The target is an AMIN-like domain-containing protein.

Target sequence: MTPQRVPLLASLVVLLAAACTTTDHDGATSAPSTAPAPSATAASTPSPTAVPTTAPAPTSPAPTTGRPPAASDWRVTYGWAVPTAPARVSHAVRVPVTPAPGEPLPVLVDIRIGDHPSEGWTRVTFAFRGPTPGYQVALVDRVDSDGSGDPIDLPGNAYLSVRFDPAQGHLTSGRISFTAPARAVDLPTLRGWAPAGDFEGHLGFGLGLRTTGTPLPVRLGESTRPDGLHVVSVDVRRG

Starting minibinder sequence: DFFREHFGGVIGPLDLDYYRKLLEKFPNGDEAAILAEVAGSPRRTRRLESFLRRFRELRPEYLAARARR

Backbone model:
């Protein structure tokens, strides 16, 4: 009887920071680029519901005549305001009559974070393959897991719940569908993010914020990237 | 992995891991005890009921897969 103690220590679950990729700055430069424009108008936001209006949508602004070339399709869908009542933006998502290959719901493929200190806000973007889902953002006392109800560990002292419906953050195989920055975020106001649930078309995340006690306004917006992905942006004022 | 094979297109990994742990905590399949773990929330209860309904049909295959280990 030989003792065979194979040291299994091999248990190594490696996990690394997902890091991967930060998408560096993105160039995406916010395609909307500089959406700077908006910065100037921050004002118009109580976007209520489905009325996707307000947009400085190039289509409305009267410039009147000589229309400038379409500079960007980014548009504001809410804010700047503090979403103590949930900010909701609705989108109908149609299911094709003929089955399409792949996933049937909008699929999250990319999360990016970009800091804009000279303009005073930080942006988190969620990029989807398929149509833009409906979404909701709210200031909450804590973000809880959709499955267990346990609080999600997020850094910071103020929290945003970000939810998409319908959407999913996984492939048909069950693997995570998206790339994303590290969960700990070393910015002055946005301190981190975490998933909160992904079940039958309900996709949720939490954002952890550091604030000095004054609630921070949020602005939401939408755009389409040159590669066809539909992007939802969550901007948080730096405080 | 049985759970990912049968549920991976519908439930994301975070939620699926939680449900797998619940099933392991109640290996005899006592669904009333399992549902009691989330009883304070109607939304979580409805989601877990949906999962359990699908799992019930797969349970023999699950048990067979476990026995092969």
């Amino acid at each position: 009887m030989t003792p065979q103690r194979v040291p299994l220590l091999a248990s190594l679950v490696v996990l690394l920071a997902a890091a991967c990729t930060t998408t560096d700055h993105d160039g995406a430069t916010s395609a909307p680029s500089t959406a700077p424009a908006p910065s100037a108008t921050a004002a118009s936001t109580p976007s209520p519901t489905a009325v996707p209006t307000t947009a400085p949508a190039p289509t409305s602004p009267a410039p009147t005549t000589g229309r400038p070339p379409a500079a960007s399709d980014w548009r504001v869908t809410y804010g700047w305001a503090v979403p103590t009542a949930p900010a909701r933006v609705s989108h109908a998502v149609r299911v094709p009559v003929t089955p399409a290959p792949g996933e049937p719901l909008p699929v999250l493929v990319d999360i990016r974070i970009g800091d804009h200190p000279s303009e005073g806000w930080t942006r988190v973007t969620f990029a989807f393959r398929g149509p833009t889902p409906g979404y909701q953002v709210a200031l909450v006392d804590r973000v809880d897991s959709d499955g267990s109800g346990d609080p999600i560990d997020l850094p910071g002292n103020a929290y945003l719940s970000v939810r998409f419906d319908p959407a999913q953050g996984h492939l048909t195989s069950g693997r995570i569908s998206f790339t994303a920055p590290a969960r700990a975020v070393d910015l002055p106001t946005l301190r981190g993010w975490a998933p909160a649930g992904d079940f039958e078309g309900h996709l949720g995340f939490g954002l952890g914020l550091r604030t000095t006690g004054t609630p921070l306004p949020v602005r939401l917006g939408e755009s389409t990237r040159p590669d066809g992905l539909h992007v939802v942006s969550v901007d948080v004022r730096r405080g | 992995d049985f759970f990912r094979e049968h549920f991976g297109g519908v439930i994301g990994p975070l939620d699926l891991d939680y449900y797998r742990k619940l099933l392991e905590k109640f290996p005899n399949g006592d669904e009333a005890a399992i549902l009691a773990e989330v009883a304070g929330s109607p939304r979580r209860t409805r989601r877990l009921e949906s999962f359990l309904r699908r799992f019930r049909e797969l349970r023999p295959e699950y048990l067979a897969a476990r026995a092969r280990r």

All structures and binding effects here are computed rather than measured, and may be mistaken.

## Variant 1

The swap is D to Q at position 15. In helix 2, binder D15 hydrogen-bonds to the backbone of target G147 and D198 and rests against G197. In the model, the swap appears highly detrimental to binding. No reliable pose emerges, suggesting that this site needs aspartate's short reach or its charge. The starting design remains the current lead.

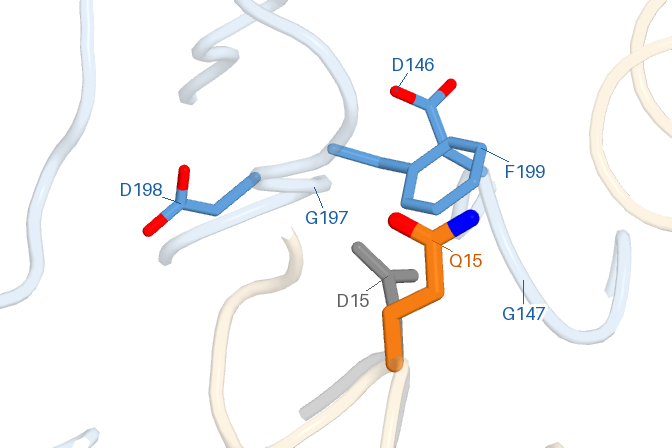
D to Q at position 15, with the old side chain gray, the new one orange, and target residues including G147, G197 and D198 blue. In every panel, a dashed line is a polar contact in that particular model; the text counts only contacts that most of the models share.

## Variant 2

This variant combines L to I at position 14, D to H at position 15 and R to L at position 44. Binder L14 grazes target P195, A196 and G197, D15 bonds to the target backbone, and R44 in helix 4 lies against target D146 and G149. Predicted binding is severely impaired. The binder cannot be placed with confidence. Losing D15 may be enough to explain this, though the swaps are not separated.

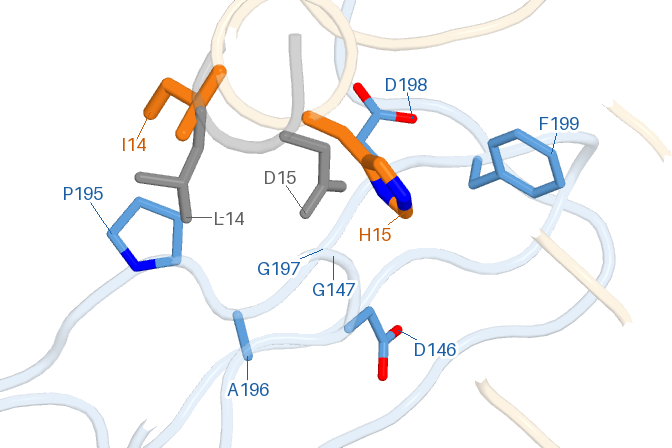
D to H at position 15 and L to I at position 14, near target G147 and P195 to F199.

## Variant 3

The swap is G to S at position 12, a binder loop residue whose backbone pairs with that of target D198. All told, the variant is predicted to bind far more weakly. It finds no dependable pose, perhaps because the pairing requires glycine's small size or backbone freedom.

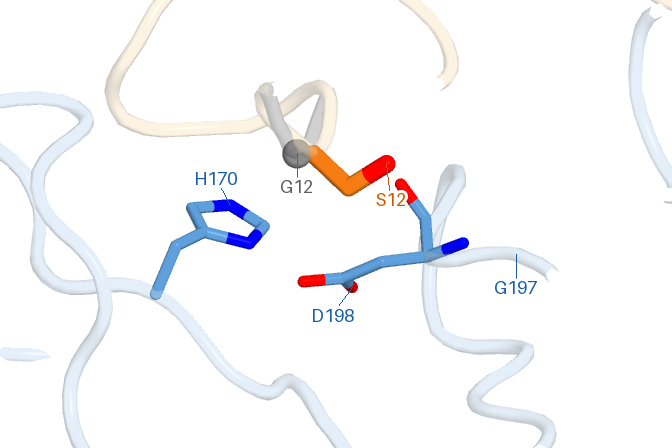
G to S at position 12, overlaid on the earlier pose beside target H170, G197 and D198.

## Variant 4

The swaps are V to F at position 10, L to I at position 14 and S to N at position 41. Binder loop residue V10 touches target E200 and pairs with its backbone, L14 skims target P195 to G197, and loop residue S41 has no lasting contact. The modelled interaction is weaker than that of the current lead. In a shifted pose, F10 keeps the backbone bond but loses the packing, while I14 settles against target P195. Binder R4 and D15 gain contacts with target G174 and F199, respectively. No single swap can be blamed.

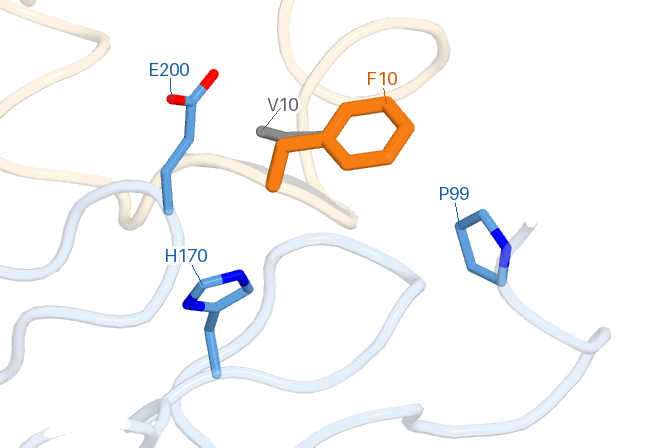
V to F at position 10, with target P99, H170 and E200.

## Variant 5

The swap is G to T at position 8, where the binder loop makes a backbone hydrogen bond with target G174. Set against the current lead, the variant is a weaker predicted binder. The pose moves, and T8 leans on target T172 and S173 without that bond. A branched side chain probably hinders the backbone pairing.

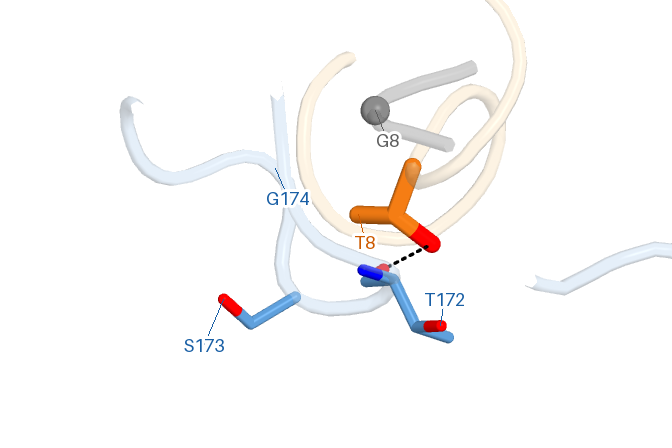
G to T at position 8 near target T172, S173 and G174, with the old binder overlaid on the new pose.

## Variant 6

This variant pairs L to D at position 14 with D to E at position 15. Binder L14 lightly contacts target P195 to G197, and D15 bonds to target G147 and D198. By the model's reckoning, it is a much weaker binder than the current lead. No convincing complex forms. Glutamate keeps the charge, so length may matter at position 15, although the new acid at position 14 could also be responsible.

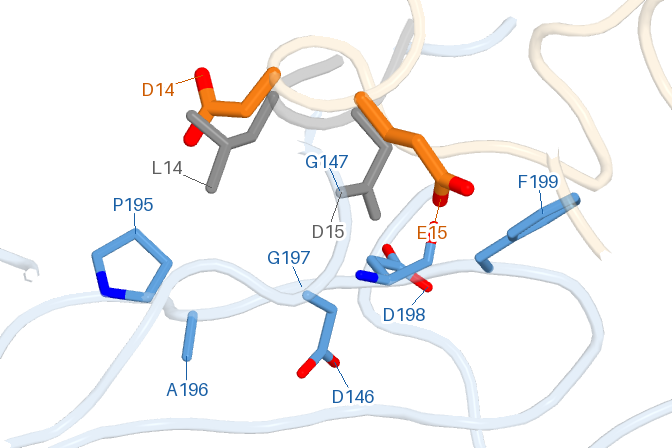
D to E at position 15 and L to D at position 14, overlaid on the earlier pose near target G147 and P195 to F199.

## Variant 7

The swaps are V to Y at position 10, which touches target E200, and L to Q at position 14, which brushes target P195 to G197. Together they appear detrimental to predicted binding. Y10 retains only the backbone bond to target E200, Q14 scarcely reaches target P195, and binder D15 loses contact with target G197. Looser packing is a plausible cause.

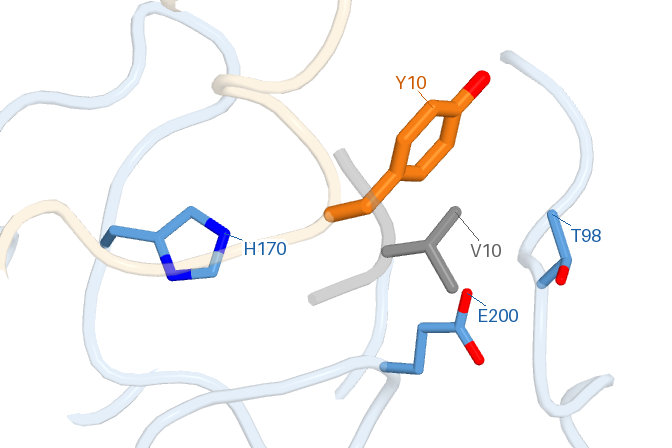
V to Y at position 10, with target T98, H170 and E200.

## Variant 8

The swaps are R to Y at position 4 and G to L at position 9. Binder R4, in helix 1, sits near the like-charged target R175, while the backbone of loop residue G9 bonds to target H170 and T172. Computed binding is impaired. Y4 only grazes target S173 and G174, and L9 rests on target T172 with neither hydrogen bond. Those losses seem to outweigh any relief from repulsion.

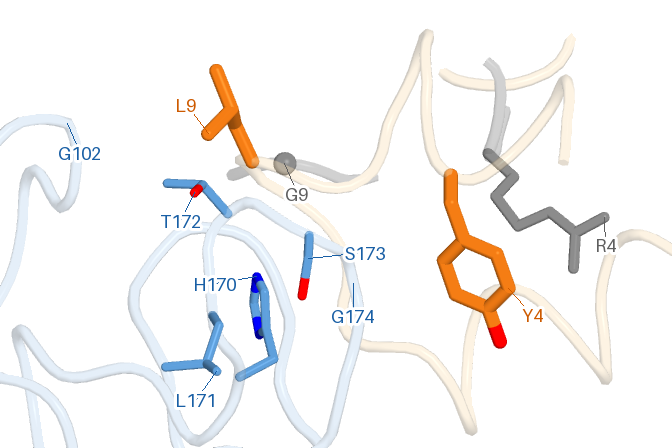
G to L at position 9 and R to Y at position 4, near target H170 to G174.

## Variant 9

This variant carries I to L at position 11 and Y to R at position 18. Binder loop residue I11 contacts target F199, and Y18 in helix 2 covers target G147 and S148. Overall, it is expected to bind much more weakly. With no trustworthy pose, the cause is uncertain, but arginine may poorly replace a flat ring lying against the target loop.

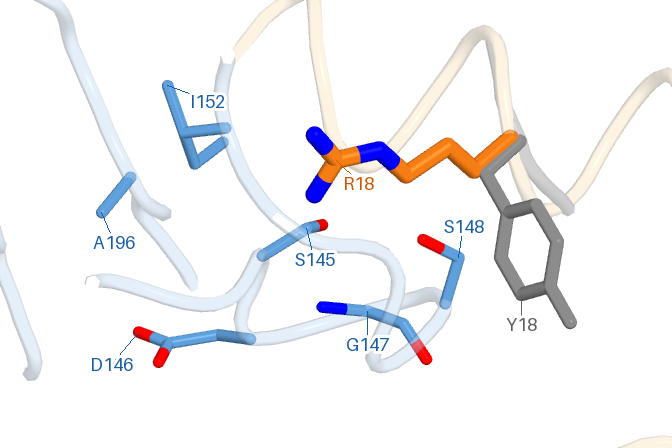
Y to R at position 18, overlaid on the earlier pose near target S145 to S148.

## Variant 10

The swaps are I to M at position 11, which lies against target F199, and L to P at position 14, which skims target P195 to G197. The predicted interaction is stronger than that of the current lead. M11 keeps the contact with target F199, and P14 sits more firmly on target P195 and G197. As the pose shifts, binder G12 gains a hydrogen bond to target H170, and binder R47 trades its salt bridge with target D146 for a bond to that residue's backbone. Closer nonpolar packing may explain the gain. Both swaps are carried forward.

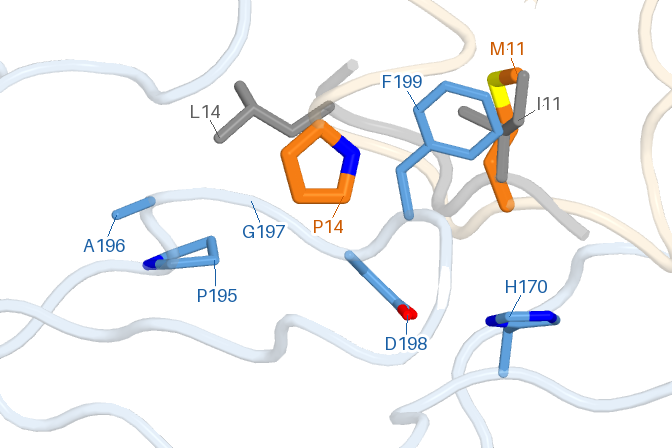
I to M at position 11 and L to P at position 14 near target H170 and P195 to F199, with the old binder overlaid on the new pose.

## Variant 11

The swap is V to F at position 10, this time alone. In the current lead, V10 rests against target F199. Compared with that design, the variant is a stronger predicted binder. The pose adjusts and F10 pairs with the backbone of target E200. Binder R4 and L16 reach target G174, and binder S50 reaches target F199. The benefit may come from this reseating, and the contrast with variant 4 suggests that the accompanying residues matter. This variant becomes the current lead.

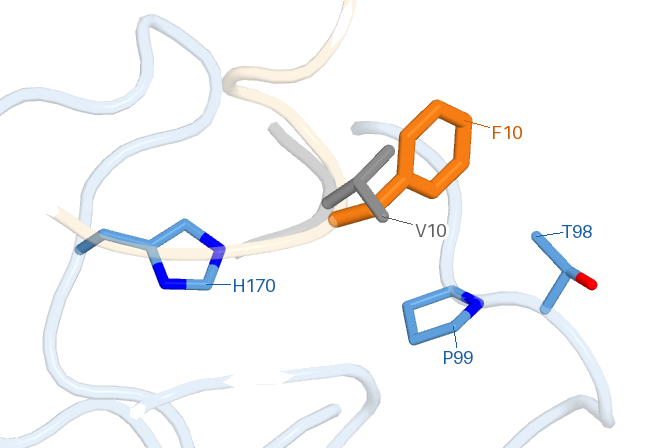
V to F at position 10 near target T98, P99 and H170, with the old binder overlaid on the new pose.

## Variant 12

The swap is A to G at position 32, a helix 3 residue with no persistent target contact. The model rates the variant a far weaker binder than the current lead. G32 makes no steady contact either, yet the binder adopts a different pose. Contacts do not explain this, but glycine may destabilize the helix.

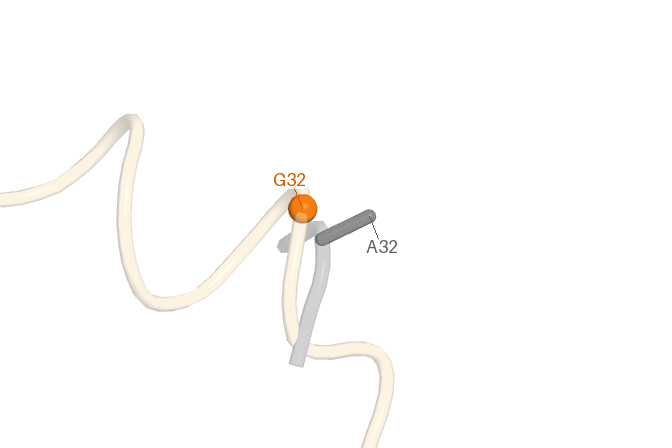
A to G at position 32, with the old binder overlaid on the new pose and no target residue near enough to draw.

## Variant 13

The swaps are L to M at position 35, in helix 3, and R to V at position 56, in helix 4. Neither old residue steadily touches the target. The pair appears strongly detrimental to modelled binding. The replacements also lack stable contacts, but the pose shifts and binder Y18 loses a hydrogen bond to the backbone of target G147. An indirect effect through the binder's fold is possible.

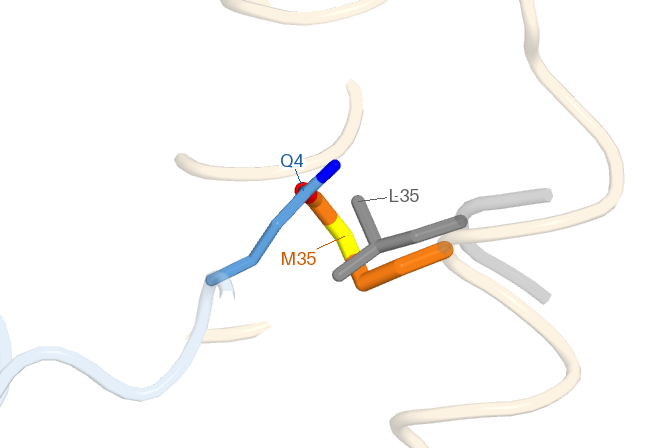
L to M at position 35 with target Q4, the old binder overlaid on the new pose.

## Variant 14

This variant combines P to I at position 14, L to I at position 16 and E to R at position 49. In helix 2, binder P14 contacts target P195, G197 and D198, and L16 contacts target G174. Binder E49, in helix 4, has no regular target partner. Predicted binding is improved. In a shifted pose, I14 spans target P195, A196 and G197, I16 only brushes target G174, and R49 stays unengaged. The fit of I14 may help, though no swap is isolated. All three are carried forward.

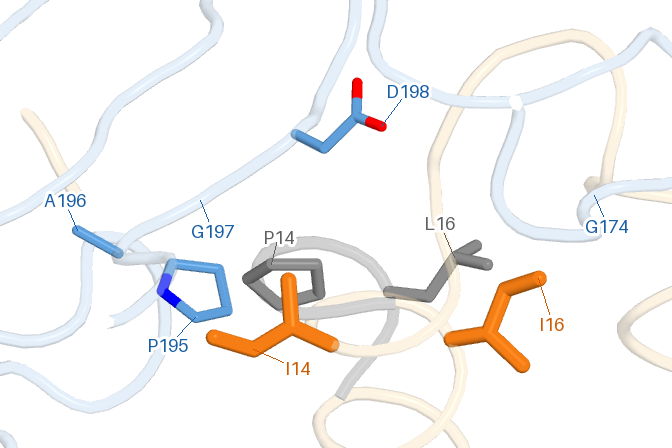
P to I at position 14 and L to I at position 16, with target G174 and P195 to D198.

## Variant 15

The swaps are G to T at position 8, I to Q at position 16 and F to L at position 51. Binder G8 bonds to the backbone of target G174, I16 grazes the same residue, and F51 in helix 4 meets target F199. All told, the variant is computed to bind far more weakly. T8 and Q16 bond to the backbone of target S173 and G174, respectively, but L51 hardly reaches target F199, and binder G9 loses its pairing with target T172. Disturbed loop pairing, as in variant 5, and lost aromatic packing may both contribute.

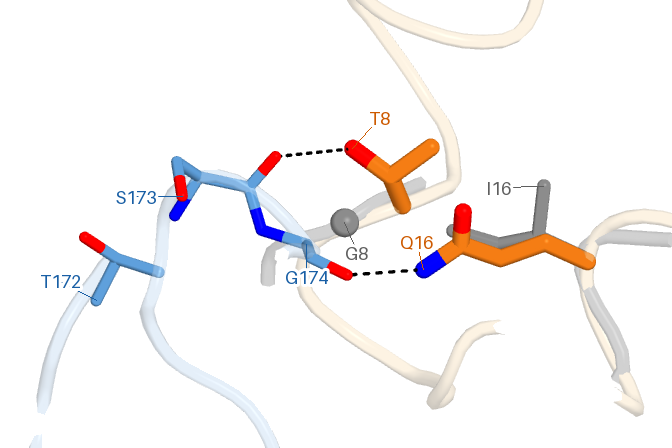
G to T at position 8 and I to Q at position 16, with target T172, S173 and G174.

## Variant 16

The swaps are R to K at position 4, R to E at position 44 and F to W at position 51. Binder R4 lies against target S173 and G174, R44 along target D146 to G149, and F51 against target F199. The predicted interaction is much weaker than that of the current lead. The pose shifts, and although W51 still meets target F199, K4 merely skims target S173. E44 engages only target G149, through packing and a hydrogen bond. Reduced packing and an acid near target D146 are possible causes.

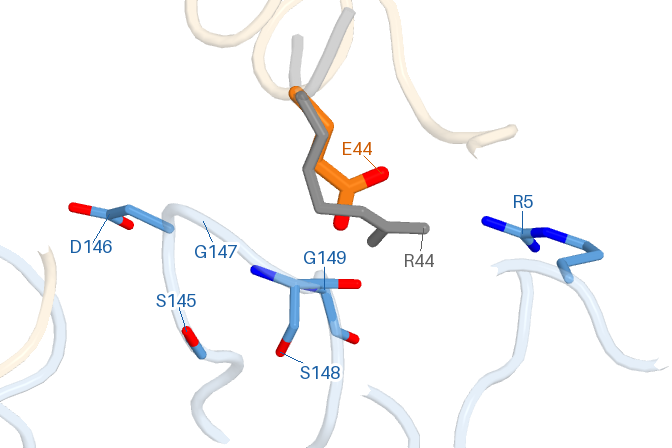
R to E at position 44 near target S145 to G149, with the old binder overlaid on the new pose.

## Final design

The best design is variant 14, predicted to bind far better than the start. It carries F10, M11, I14, I16 and R49.

Final sequence: DFFREHFGGFMGPIDIDYYRKLLEKFPNGDEAAILAEVAGSPRRTRRLRSFLRRFRELRPEYLAARARR

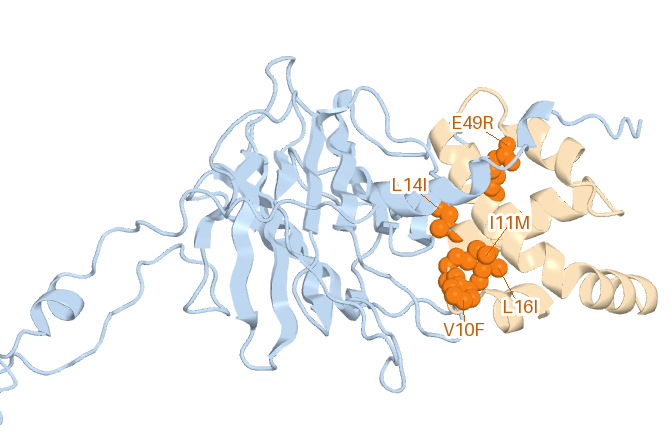
The final complex, with the target pale blue, the binder pale orange and side chains that differ from the start as orange spheres.

The predictions favor a binder loop at positions 8 to 12 whose backbone bonds to target H170, T172, G174, D198 and E200, with glycine retained at binder positions 8, 9 and 12. They also favor a short acidic side chain at position 15, bonded to the backbone of target D198. Target F199 is the nonpolar center, surrounded by binder residues including M11, Y19 and F51. Phenylalanine suits position 10 once M11 and P14 are present, and a nonpolar residue at position 14 seems to suit target P195 to G197. Binder Y18, R44 and R47 cover the target loop from D146 to G149 with an aromatic ring and long basic side chains.

The predictions disfavor replacing the loop glycines or D15, and variants with a polar residue at position 14 or without Y18, R44 or F51 also fare worse, though always alongside other swaps. Positions away from the interface need care as well, since glycine at position 32 alone sharply weakens predicted binding.